The starting design is a 75-residue, three-helix minibinder directed at a DUF4176 domain-containing protein from Actinomycetaceae. All complexes described here are models, and all binding outcomes are predictions drawn from them, not measurements.

Target sequence: MSVSTLRPLLPLGSVVVLHNGDVKLMIIGRVPLYRDESIFGYFDYMAMRYPVGLTEDSVAYFNAEDIAEVLFEGFADEEDEAIQTAYTSALASGGIPYQRLNTADIRS

Starting design: MSEEEKKELEKLKKEVEEQKEKAEKFYDEAEKNKDIRSMRRWITAPNKLFILILASAAYEQGDPEMSKILLGILQ

Predicted starting complex, target first:
């Protein structure tokens, strides 16, 4: 299995399409907390609808495995590299104190 | 411009104006403090918490320089 450990998260500003949709989503957050009445944890990404931005429909949440296509990979520099390195280290040490959710856990 | 084109343009203008009025009403209601602070916190806090969780983990792993870098990024 080939998993990139050098840059496990897409940069902010990346634009993607999910497997079950053809709406373009622009990533505006990574490892976001998510809470509703029955579940609490995190996803890999939160995104807004491209190109309109935030709307009353709120932020979309999803994981890397939900991404069908990356249309554009956002800007990344040495500050993003620092975040990626720290994230990889935190995962390896169990330093993220919340469970990773599955998009199936959000009711269809 | 043909009559069909004029009708389609007028229909578009009407729909845009209706959607604009709806959006302005929602904006005004949000500004009247129907949990706008809670909404801002739920949208913005996750990004702050992500960085802070990483900074904490870095410190706990004995890498205070990475923790300082992450706090600097947060500024």
């Amino acid at each position: 299995m080939s998993v990139s450990t050098l840059r496990p998260l897409l940069p902010l500003g990346s634009v993607v399409v999910l497997h079950n949709g053809d709406v373009k989503l622009m990533i505006i957050g990574r490892v976001p907390l998510y809470r509703d009445e029955s579940i609490f944890g995190y996803f890999d990404y939160m995104a807004m609808r491209y190109p309109v931005g935030l709307t009353e429909d709120s932020v979309a949440y999803f994981n890397a495995e939900d991404i069908a296509e990356v249309l554009f990979e956002g800007f990344a520099d040495e500050e993003d590299e620092a975040i990626q390195t720290a994230y990889t280290s935190a995962l390896a040490s169990g330093g993220i104190p919340y469970q990773r959710l599955n998009t199936a856990d959000i009711r269809s | 411009m043909s009559e069909e084109e004029k009708k389609e343009l007028e229909k578009l203008k009407k729909e845009v104006e209706e959607q604009k009025e709806k959006a302005e009403k929602f904006y005004d209601e949000a500004e009247k403090n129907k949990d706008i602070r809670s909404m801002r916190r739920w949208i913005t806090a996750p990004n702050k918490l992500f960085i802070l969780i990483l900074a904490s983990a870095a410190y706990e792993q004995g890498d205070p320089e990475m923790s300082k870098i992450l706090l600097g990024i947060l500024q």

The binder rests mainly on its second helix. Phe50 lies among the target's Leu9, Arg30, Val31, Ile83 and Tyr87, while Asn47 hydrogen-bonds to the backbone of target Ile28. Ile51, Leu54, Ala57 and Gln61 follow the target helix that spans Glu79 to Ser93, joined by Met66, Leu70 and Ile73 from the binder's third helix. Below, residues belong to the binder unless assigned to the target, and each variant is built on and compared with the working design, the best so far.

## Variant 1

In Gln19Leu + Tyr27Lys + Pro46Glu, the first two positions, on helix 1, have no steady target contact, while Pro46 on helix 2 rests against target Pro32. If these substitutions are applied, predicted binding goes up sharply, and all three are carried into the working design.

Glu46 hydrogen-bonds to the backbone of target Leu33 and packs against target Met46, and Lys27 hydrogen-bonds to target Tyr61. Leu19 stays clear of the target, but Lys20 now reaches target Leu33 and Phe40, and Ile36 meets target Thr55. The wider interface plausibly explains the gain, and removing a proline may also steady helix 2, although no substitution can be credited alone.

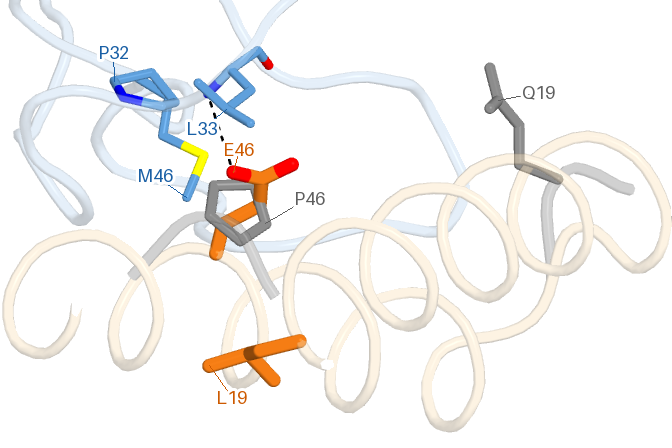
Pro46Glu and Gln19Leu with target Pro32, Leu33 and Met46; in close-ups, old side chains are gray, new ones orange and target residues blue. In every panel, a dashed line is a polar contact in that particular model; the text goes by what most predictions agree on, which may be fewer bonds.

## Variant 2

Lys34Ala + Ile43Phe + Glu46Lys alters a loop lysine that grazes target Glu56, an isoleucine packed against target Ile28, Met46 and Leu54, and the new glutamate. The variant also includes Met66Phe, where methionine lies on target Ala82, Thr85 and Ala86. The predicted binding outlook is strongly negative, with no reliable pose. Lysine cannot accept a backbone hydrogen bond as glutamate can, and the aromatic rings may crowd their sites.

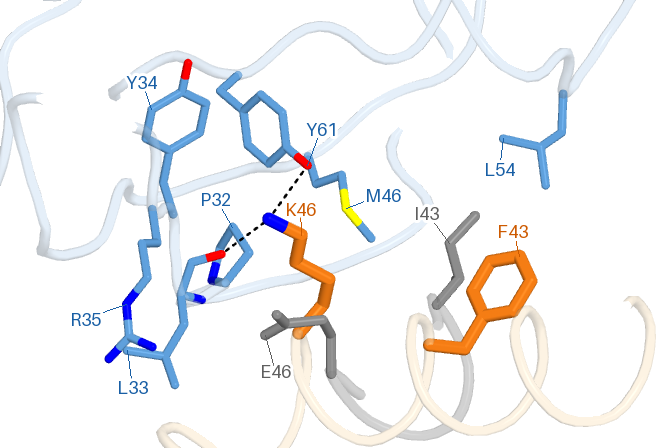
Glu46Lys and Ile43Phe with target Leu33, Met46 and Leu54.

## Variant 3

Glu24Asp + Asp28Thr + Ile53Val changes two helix 1 acids, the first packing on target Arg35 and the second forming a salt bridge with it, and an isoleucine contacting target Ile96 and Tyr98. Predicted binding drops steeply.

Asp24 takes up a salt bridge to that arginine as Thr28 disengages, and Val53 keeps both its partners. Glu46 adds packing on target Leu33, while Lys27 loses its hydrogen bond. These modest changes do not explain so large a fall.

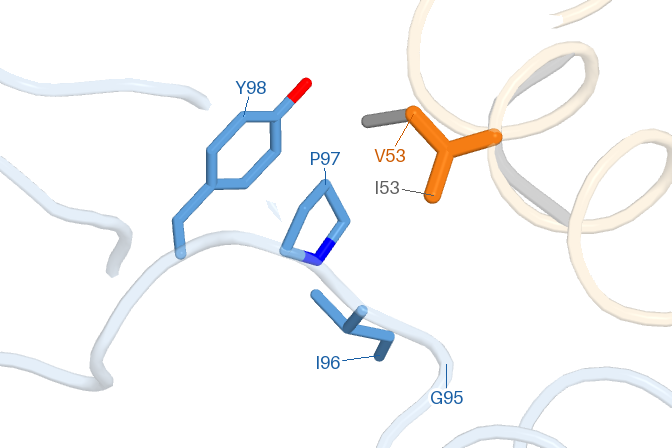
Ile53Val with target Ile96 and Tyr98.

## Variant 4

Ile36Ala + Phe50Tyr + Leu54Trp acts on helix 2, where Ile36 covers target Leu54, Thr55 and Glu56, Phe50 occupies its largely hydrophobic pocket, and Leu54 meets target Ala86 and Tyr87. With these applied, binding is expected to go down greatly, and no dependable complex emerges. The pocket may not accommodate a hydroxyl, tryptophan may be too bulky, and alanine offers less packing surface.

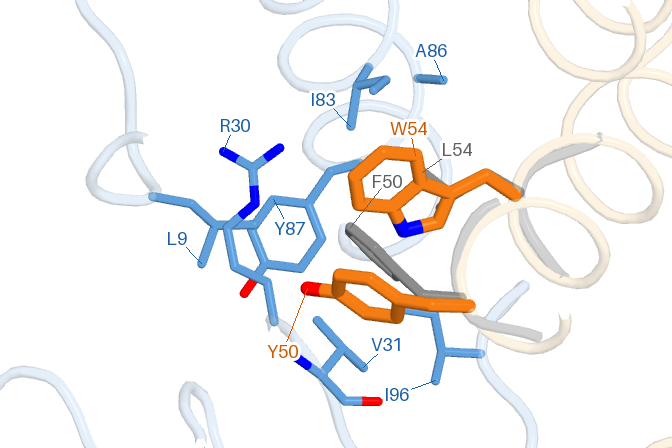
Phe50Tyr and Leu54Trp, laid onto the earlier pose, with target Val31, Ile83, Ala86 and Tyr87.

## Variant 5

Lys27Tyr + Asp28Glu + Asn33Lys replaces the hydrogen-bond partner of target Tyr61, the salt-bridge partner of target Arg35, and a helix 1 residue without steady contact. The computed outlook is about neutral, and the working design stays as it is.

None of the new residues engages the target steadily, and Met39 loses its packing on target Leu54. The two polar links therefore seem dispensable here, perhaps because water competes for such bonds at an interface edge.

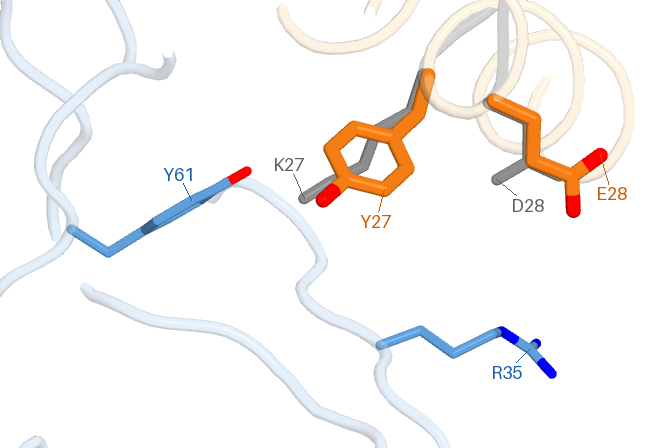
Lys27Tyr and Asp28Glu with target Arg35 and Tyr61.

## Variant 6

Glu46Gln + Ile51Met + Leu54Asn changes the glutamate bonded to the backbone of target Leu33, along with residues packing on target Ile83 (Ile51) and target Ala86 and Tyr87 (Leu54). Given these substitutions, modelled binding drops heavily and the pose becomes uncertain. Asparagine probably suits this nonpolar patch poorly, and neutral glutamine may make a weaker backbone bond.

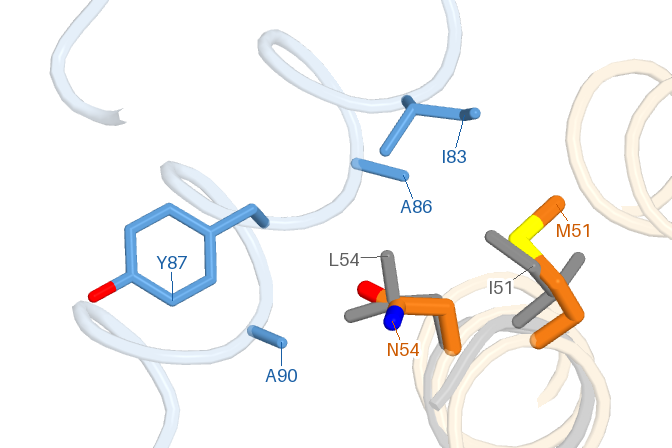
Leu54Asn and Ile51Met, laid onto the earlier pose, with target Ile83, Ala86 and Tyr87.

## Variant 7

In Glu17Asp + Leu54Tyr + Ala57Leu, the original residues respectively brush target Tyr98, pack on target Ala86 and Tyr87, and sit against target Gly95. If the three are applied, predicted binding goes far down, leaving no convincing placement. Enlarging positions 54 and 57 together may hold helix 2 away from the target.

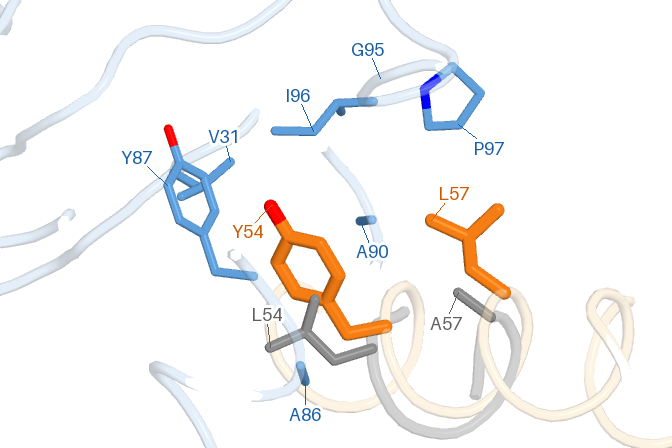
Leu54Tyr and Ala57Leu with target Ala86, Tyr87, Ala90 and Gly95.

## Variant 8

Lys27Arg + Asn47Val + Ile51Met + Ile73Leu replaces the hydrogen-bond partners of target Tyr61 and Ile28, and two isoleucines on target Ile83, of which Ile73 also meets target Glu79. The predicted outlook is very unfavorable, and the binder cannot be placed with confidence. Valine's side chain cannot reproduce the backbone bond of Asn47, a plausible cause, though reshaped packing around target Ile83 could contribute.

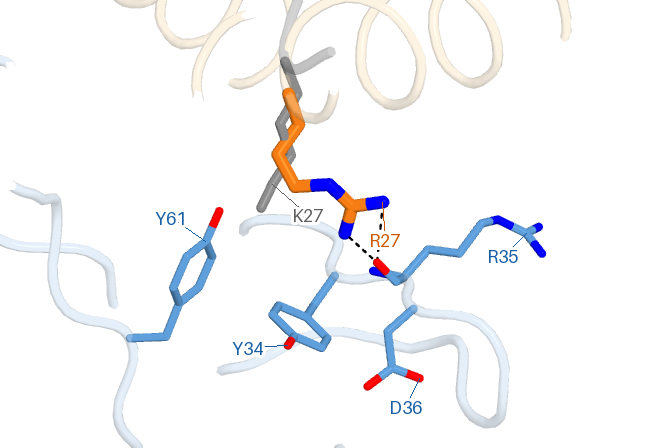
Lys27Arg with target Tyr34, Arg35 and Tyr61.

## Variant 9

Glu24Met + Phe50Leu + Leu70Tyr affects one position on each helix: Glu24 against target Arg35, Phe50 in its pocket, and Leu70 on target Ile83 and Ala86. Computed binding drops markedly, without a trustworthy pose. Leucine may underfill the pocket while tyrosine crowds the target helix.

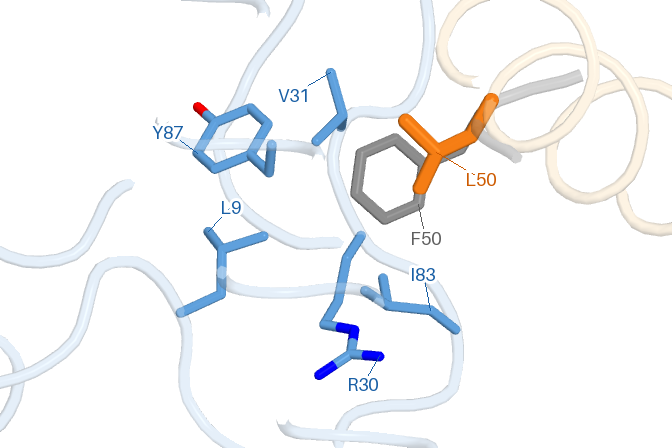
Phe50Leu with target Leu9, Arg30, Val31, Ile83 and Tyr87.

## Variant 10

Glu24Asn + Ile51Leu + Ile53Arg + Leu54Trp changes the contact with target Arg35 and a nonpolar cluster covering target Ile83, Ala86, Tyr87, Ile96 and Tyr98. If these are introduced, binding is predicted to go down substantially, and no clear pose results. Arginine brings charge to a hydrophobic contact, and tryptophan again may not fit at position 54.

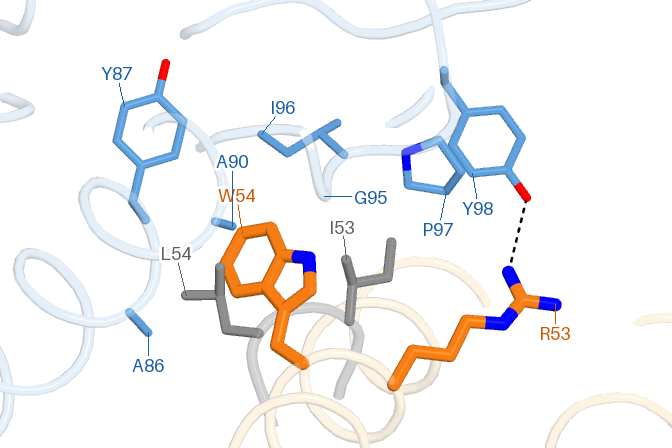
Leu54Trp and Ile53Arg with target Ala86, Tyr87, Ile96 and Tyr98.

## Variant 11

Lys20Tyr + Glu24Tyr + Asn47Gln + Phe50Gln alters the backbone-bonding asparagine, the pocket phenylalanine, and two helix 1 residues: Lys20 on target Leu33, Phe40 and Tyr98, and Glu24 on target Arg35. The modelled outlook is strongly negative, with the complex poorly defined. Glutamine is probably too long to reproduce the bond at position 47 and too polar for the pocket.

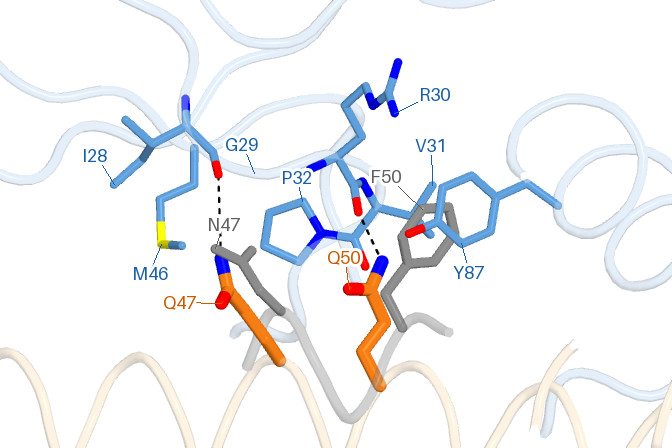
Phe50Gln and Asn47Gln with target Ile28, Arg30, Val31 and Tyr87.

## Variant 12

Glu24Tyr + Glu46Ile + Phe50Gln revisits the target Arg35 contact and the pocket, and replaces the glutamate bonded to target Leu33. Predicted binding drops by a wide margin.

This time a pose is retained. Tyr24 packs on target Arg35 and Phe40, and Ile46 on target Pro32 and Met46, without the backbone bond. Gln50 touches only target Val31, while Lys20, Lys27 and Ile53 lose contacts, although Ile53 gains target Leu33. The new packing apparently cannot offset a poorly filled pocket and the missing bond.

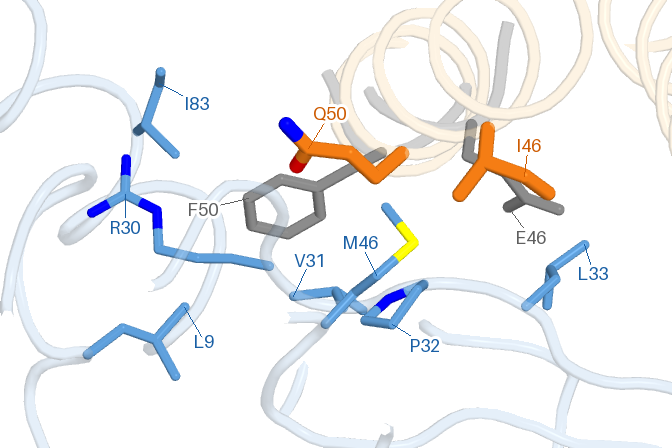
Phe50Gln and Glu46Ile with target Val31, Pro32, Leu33 and Met46.

## Variant 13

Phe26Leu + Asn33Lys + Lys48Gln + Ser56Ala involves positions on helices 1 and 2 that have no steady target contact. If they are applied, predicted binding goes up clearly, and all four enter the working design.

The new residues also stay off the target, so their contacts do not explain the gain. Alanine, leucine and lysine favor helices more than the residues they replace, and a steadier fold is one possibility.

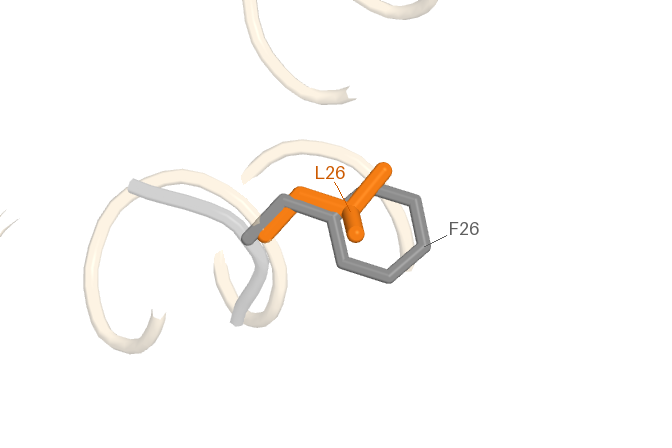
Phe26Leu, with no target residue near enough to be drawn.

## Variant 14

In Lys34Gln + Asn47Tyr + Gln61Ile + Met66Trp, Lys34 skims target Glu56 and Asp57, Asn47 bonds to target Ile28, Gln61 bonds to target Ser93, and Met66 lies along the target helix. The predicted outlook is decidedly negative, and no credible pose remains. Both hydrogen bonds are probably forfeited, and the large rings may obstruct close approach.

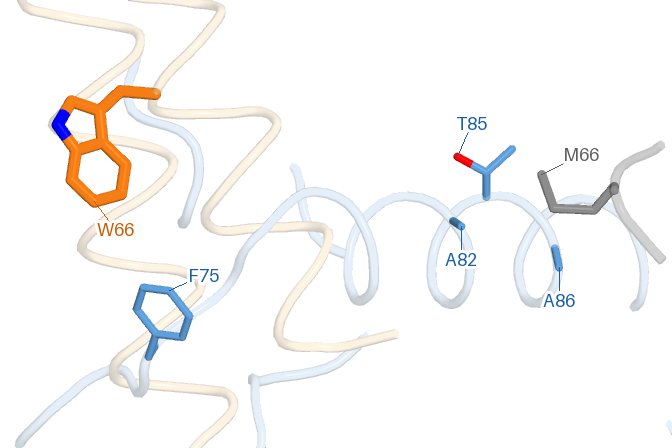
Met66Trp, laid onto the earlier pose, with target Ala82, Thr85 and Ala86.

## Variant 15

Glu24Asp + Ile43Met + Asn47Gln changes Glu24, now salt-bridged to target Arg35, along with Ile43 on target Ile28, Met46 and Leu54, and the backbone-bonding Asn47. Expected binding drops sharply.

The binder shifts: Met43 moves to target Arg35 and Phe40, Gln47 packs on target Leu33, and Asp24 and Lys20 disengage. Trp42 and Glu46 find new partners, evidently without compensating. This suggests that Ile43, Asn47 or both help fix the register of helix 2.

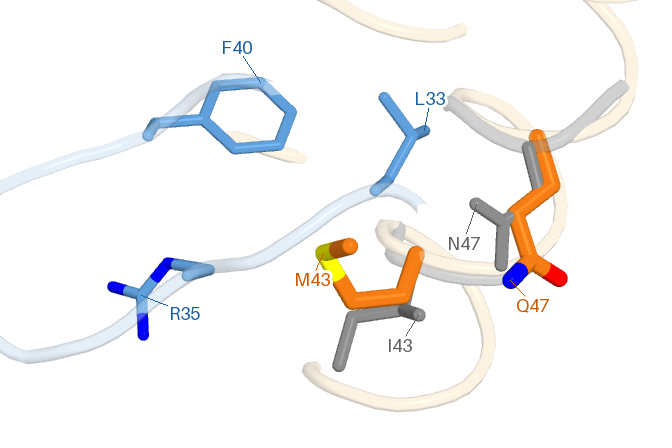
Ile43Met and Asn47Gln, with the old binder laid onto the new pose, beside target Leu33, Arg35 and Phe40.

## Variant 16

Lys27Tyr + Ile36Gly + Met39Phe replaces the partner of target Tyr61 and two residues early in helix 2, which together cover target Leu54, Thr55, Glu56 and Ser58. With these applied, computed binding goes down steeply.

Tyr27 only grazes target Tyr34 and Arg35, Gly36 makes a backbone hydrogen bond to target Glu56, and Phe39 exchanges target Ser58 for Val59. Trp42 loses that valine, Lys20 loses target Leu33, and the Glu24 salt bridge breaks, although Gln61 gains target Ser89. Since Lys27Tyr was tolerated in variant 5, positions 36 and 39 are the likelier causes.

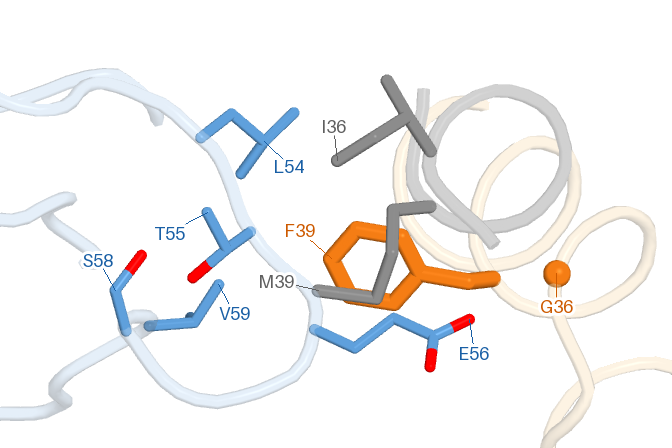
Met39Phe and Ile36Gly with target Leu54, Thr55, Glu56 and Val59.

## Variant 17

Lys20Phe + Asp35Gly + Met39Phe changes the lysine on target Leu33, Phe40 and Tyr98, a loop residue brushing target Glu56, and the methionine on target Leu54, Glu56 and Ser58. The predicted outlook is very poor.

Phe20 lacks the target Tyr98 contact, and Gly35 remains marginal. Lys27 switches to the backbone of target Arg35, and Ile36 loses target Glu56. Phe39 again gains target Val59 as Trp42 loses it, suggesting that the ring disrupts its neighbors' packing.

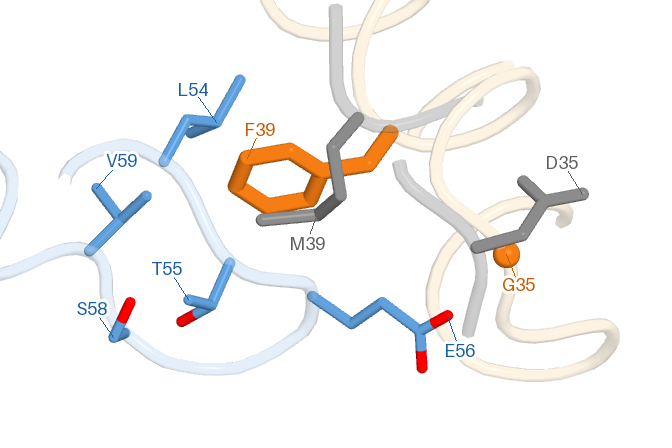
Met39Phe and Asp35Gly with target Leu54, Glu56, Ser58 and Val59.

## Variant 18

Ile43Val + Glu46Asp + Ala57Val + Met66Phe shortens the residues that meet target Ile28, Leu33 and Met46, and enlarges an alanine just touching target Ala90 and the methionine on the target helix. Modelled binding drops severely, with no well-supported pose. Aspartate may fall short of the target backbone, and valine at 43 may leave a gap.

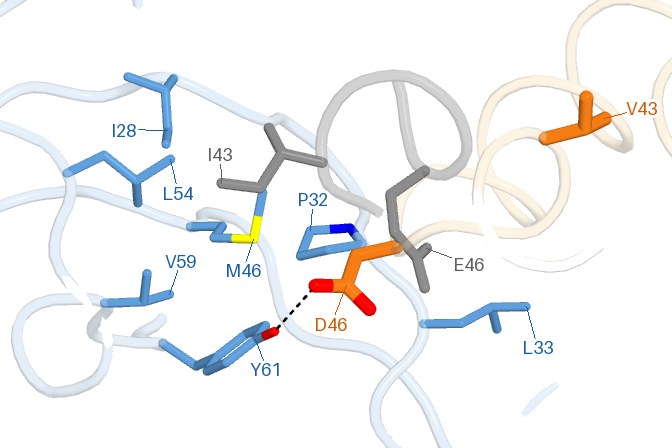
Glu46Asp and Ile43Val with target Ile28, Leu33, Met46 and Leu54.

## What the predictions favor

The best design is variant 13, which combines Gln19Leu + Tyr27Lys + Pro46Glu with Phe26Leu + Asn33Lys + Lys48Gln + Ser56Ala. Its interface is confidently modelled, and it is predicted to bind far better than the start.

Final design: MSEEEKKELEKLKKEVEELKEKAEKLKDEAEKKKDIRSMRRWITAENQLFILILAAAAYEQGDPEMSKILLGILQ

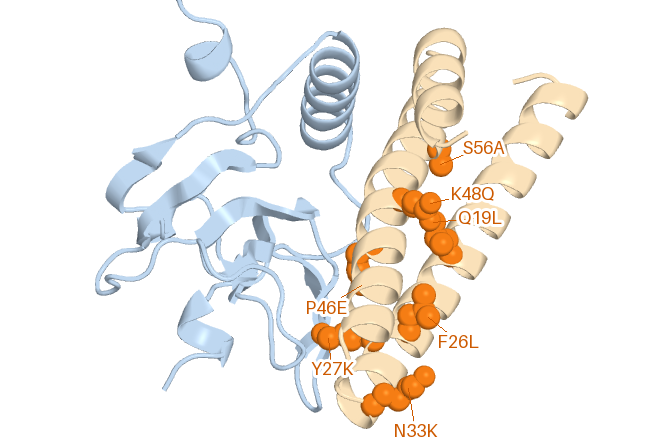
The final complex, with the target pale blue, the binder pale orange and side chains that differ from the start as orange spheres.

Because substitutions always came in groups, preferences at single positions remain inferences. The predictions favor an interface centered on helix 2, with phenylalanine at 50 filling the pocket, and glutamate at 46 and asparagine at 47 reaching the backbone of target Leu33 and Ile28. Medium-sized nonpolar side chains suit the surrounding surface: Ile51, Leu54, Met66, Leu70 and Ile73 along the target helix, Ile53 on target Ile96, and Ile36, Met39 and Ile43 around target Leu54, with Trp42 on target Met46, Val59 and Tyr61.

At the edges, the favored design keeps the long Lys20 across target Leu33, Phe40 and Tyr98, Glu24 against target Arg35, and Gln61 bonded to target Ser93, whereas the Lys27 bond appears optional. Helix-favoring residues away from the interface may also help. The predictions argue against new aromatic bulk at 39, 54 or 66, larger side chains at 57, polar residues at 50, 53 or 54, and changes to the length or chemistry of the backbone-binding pair at 46 and 47.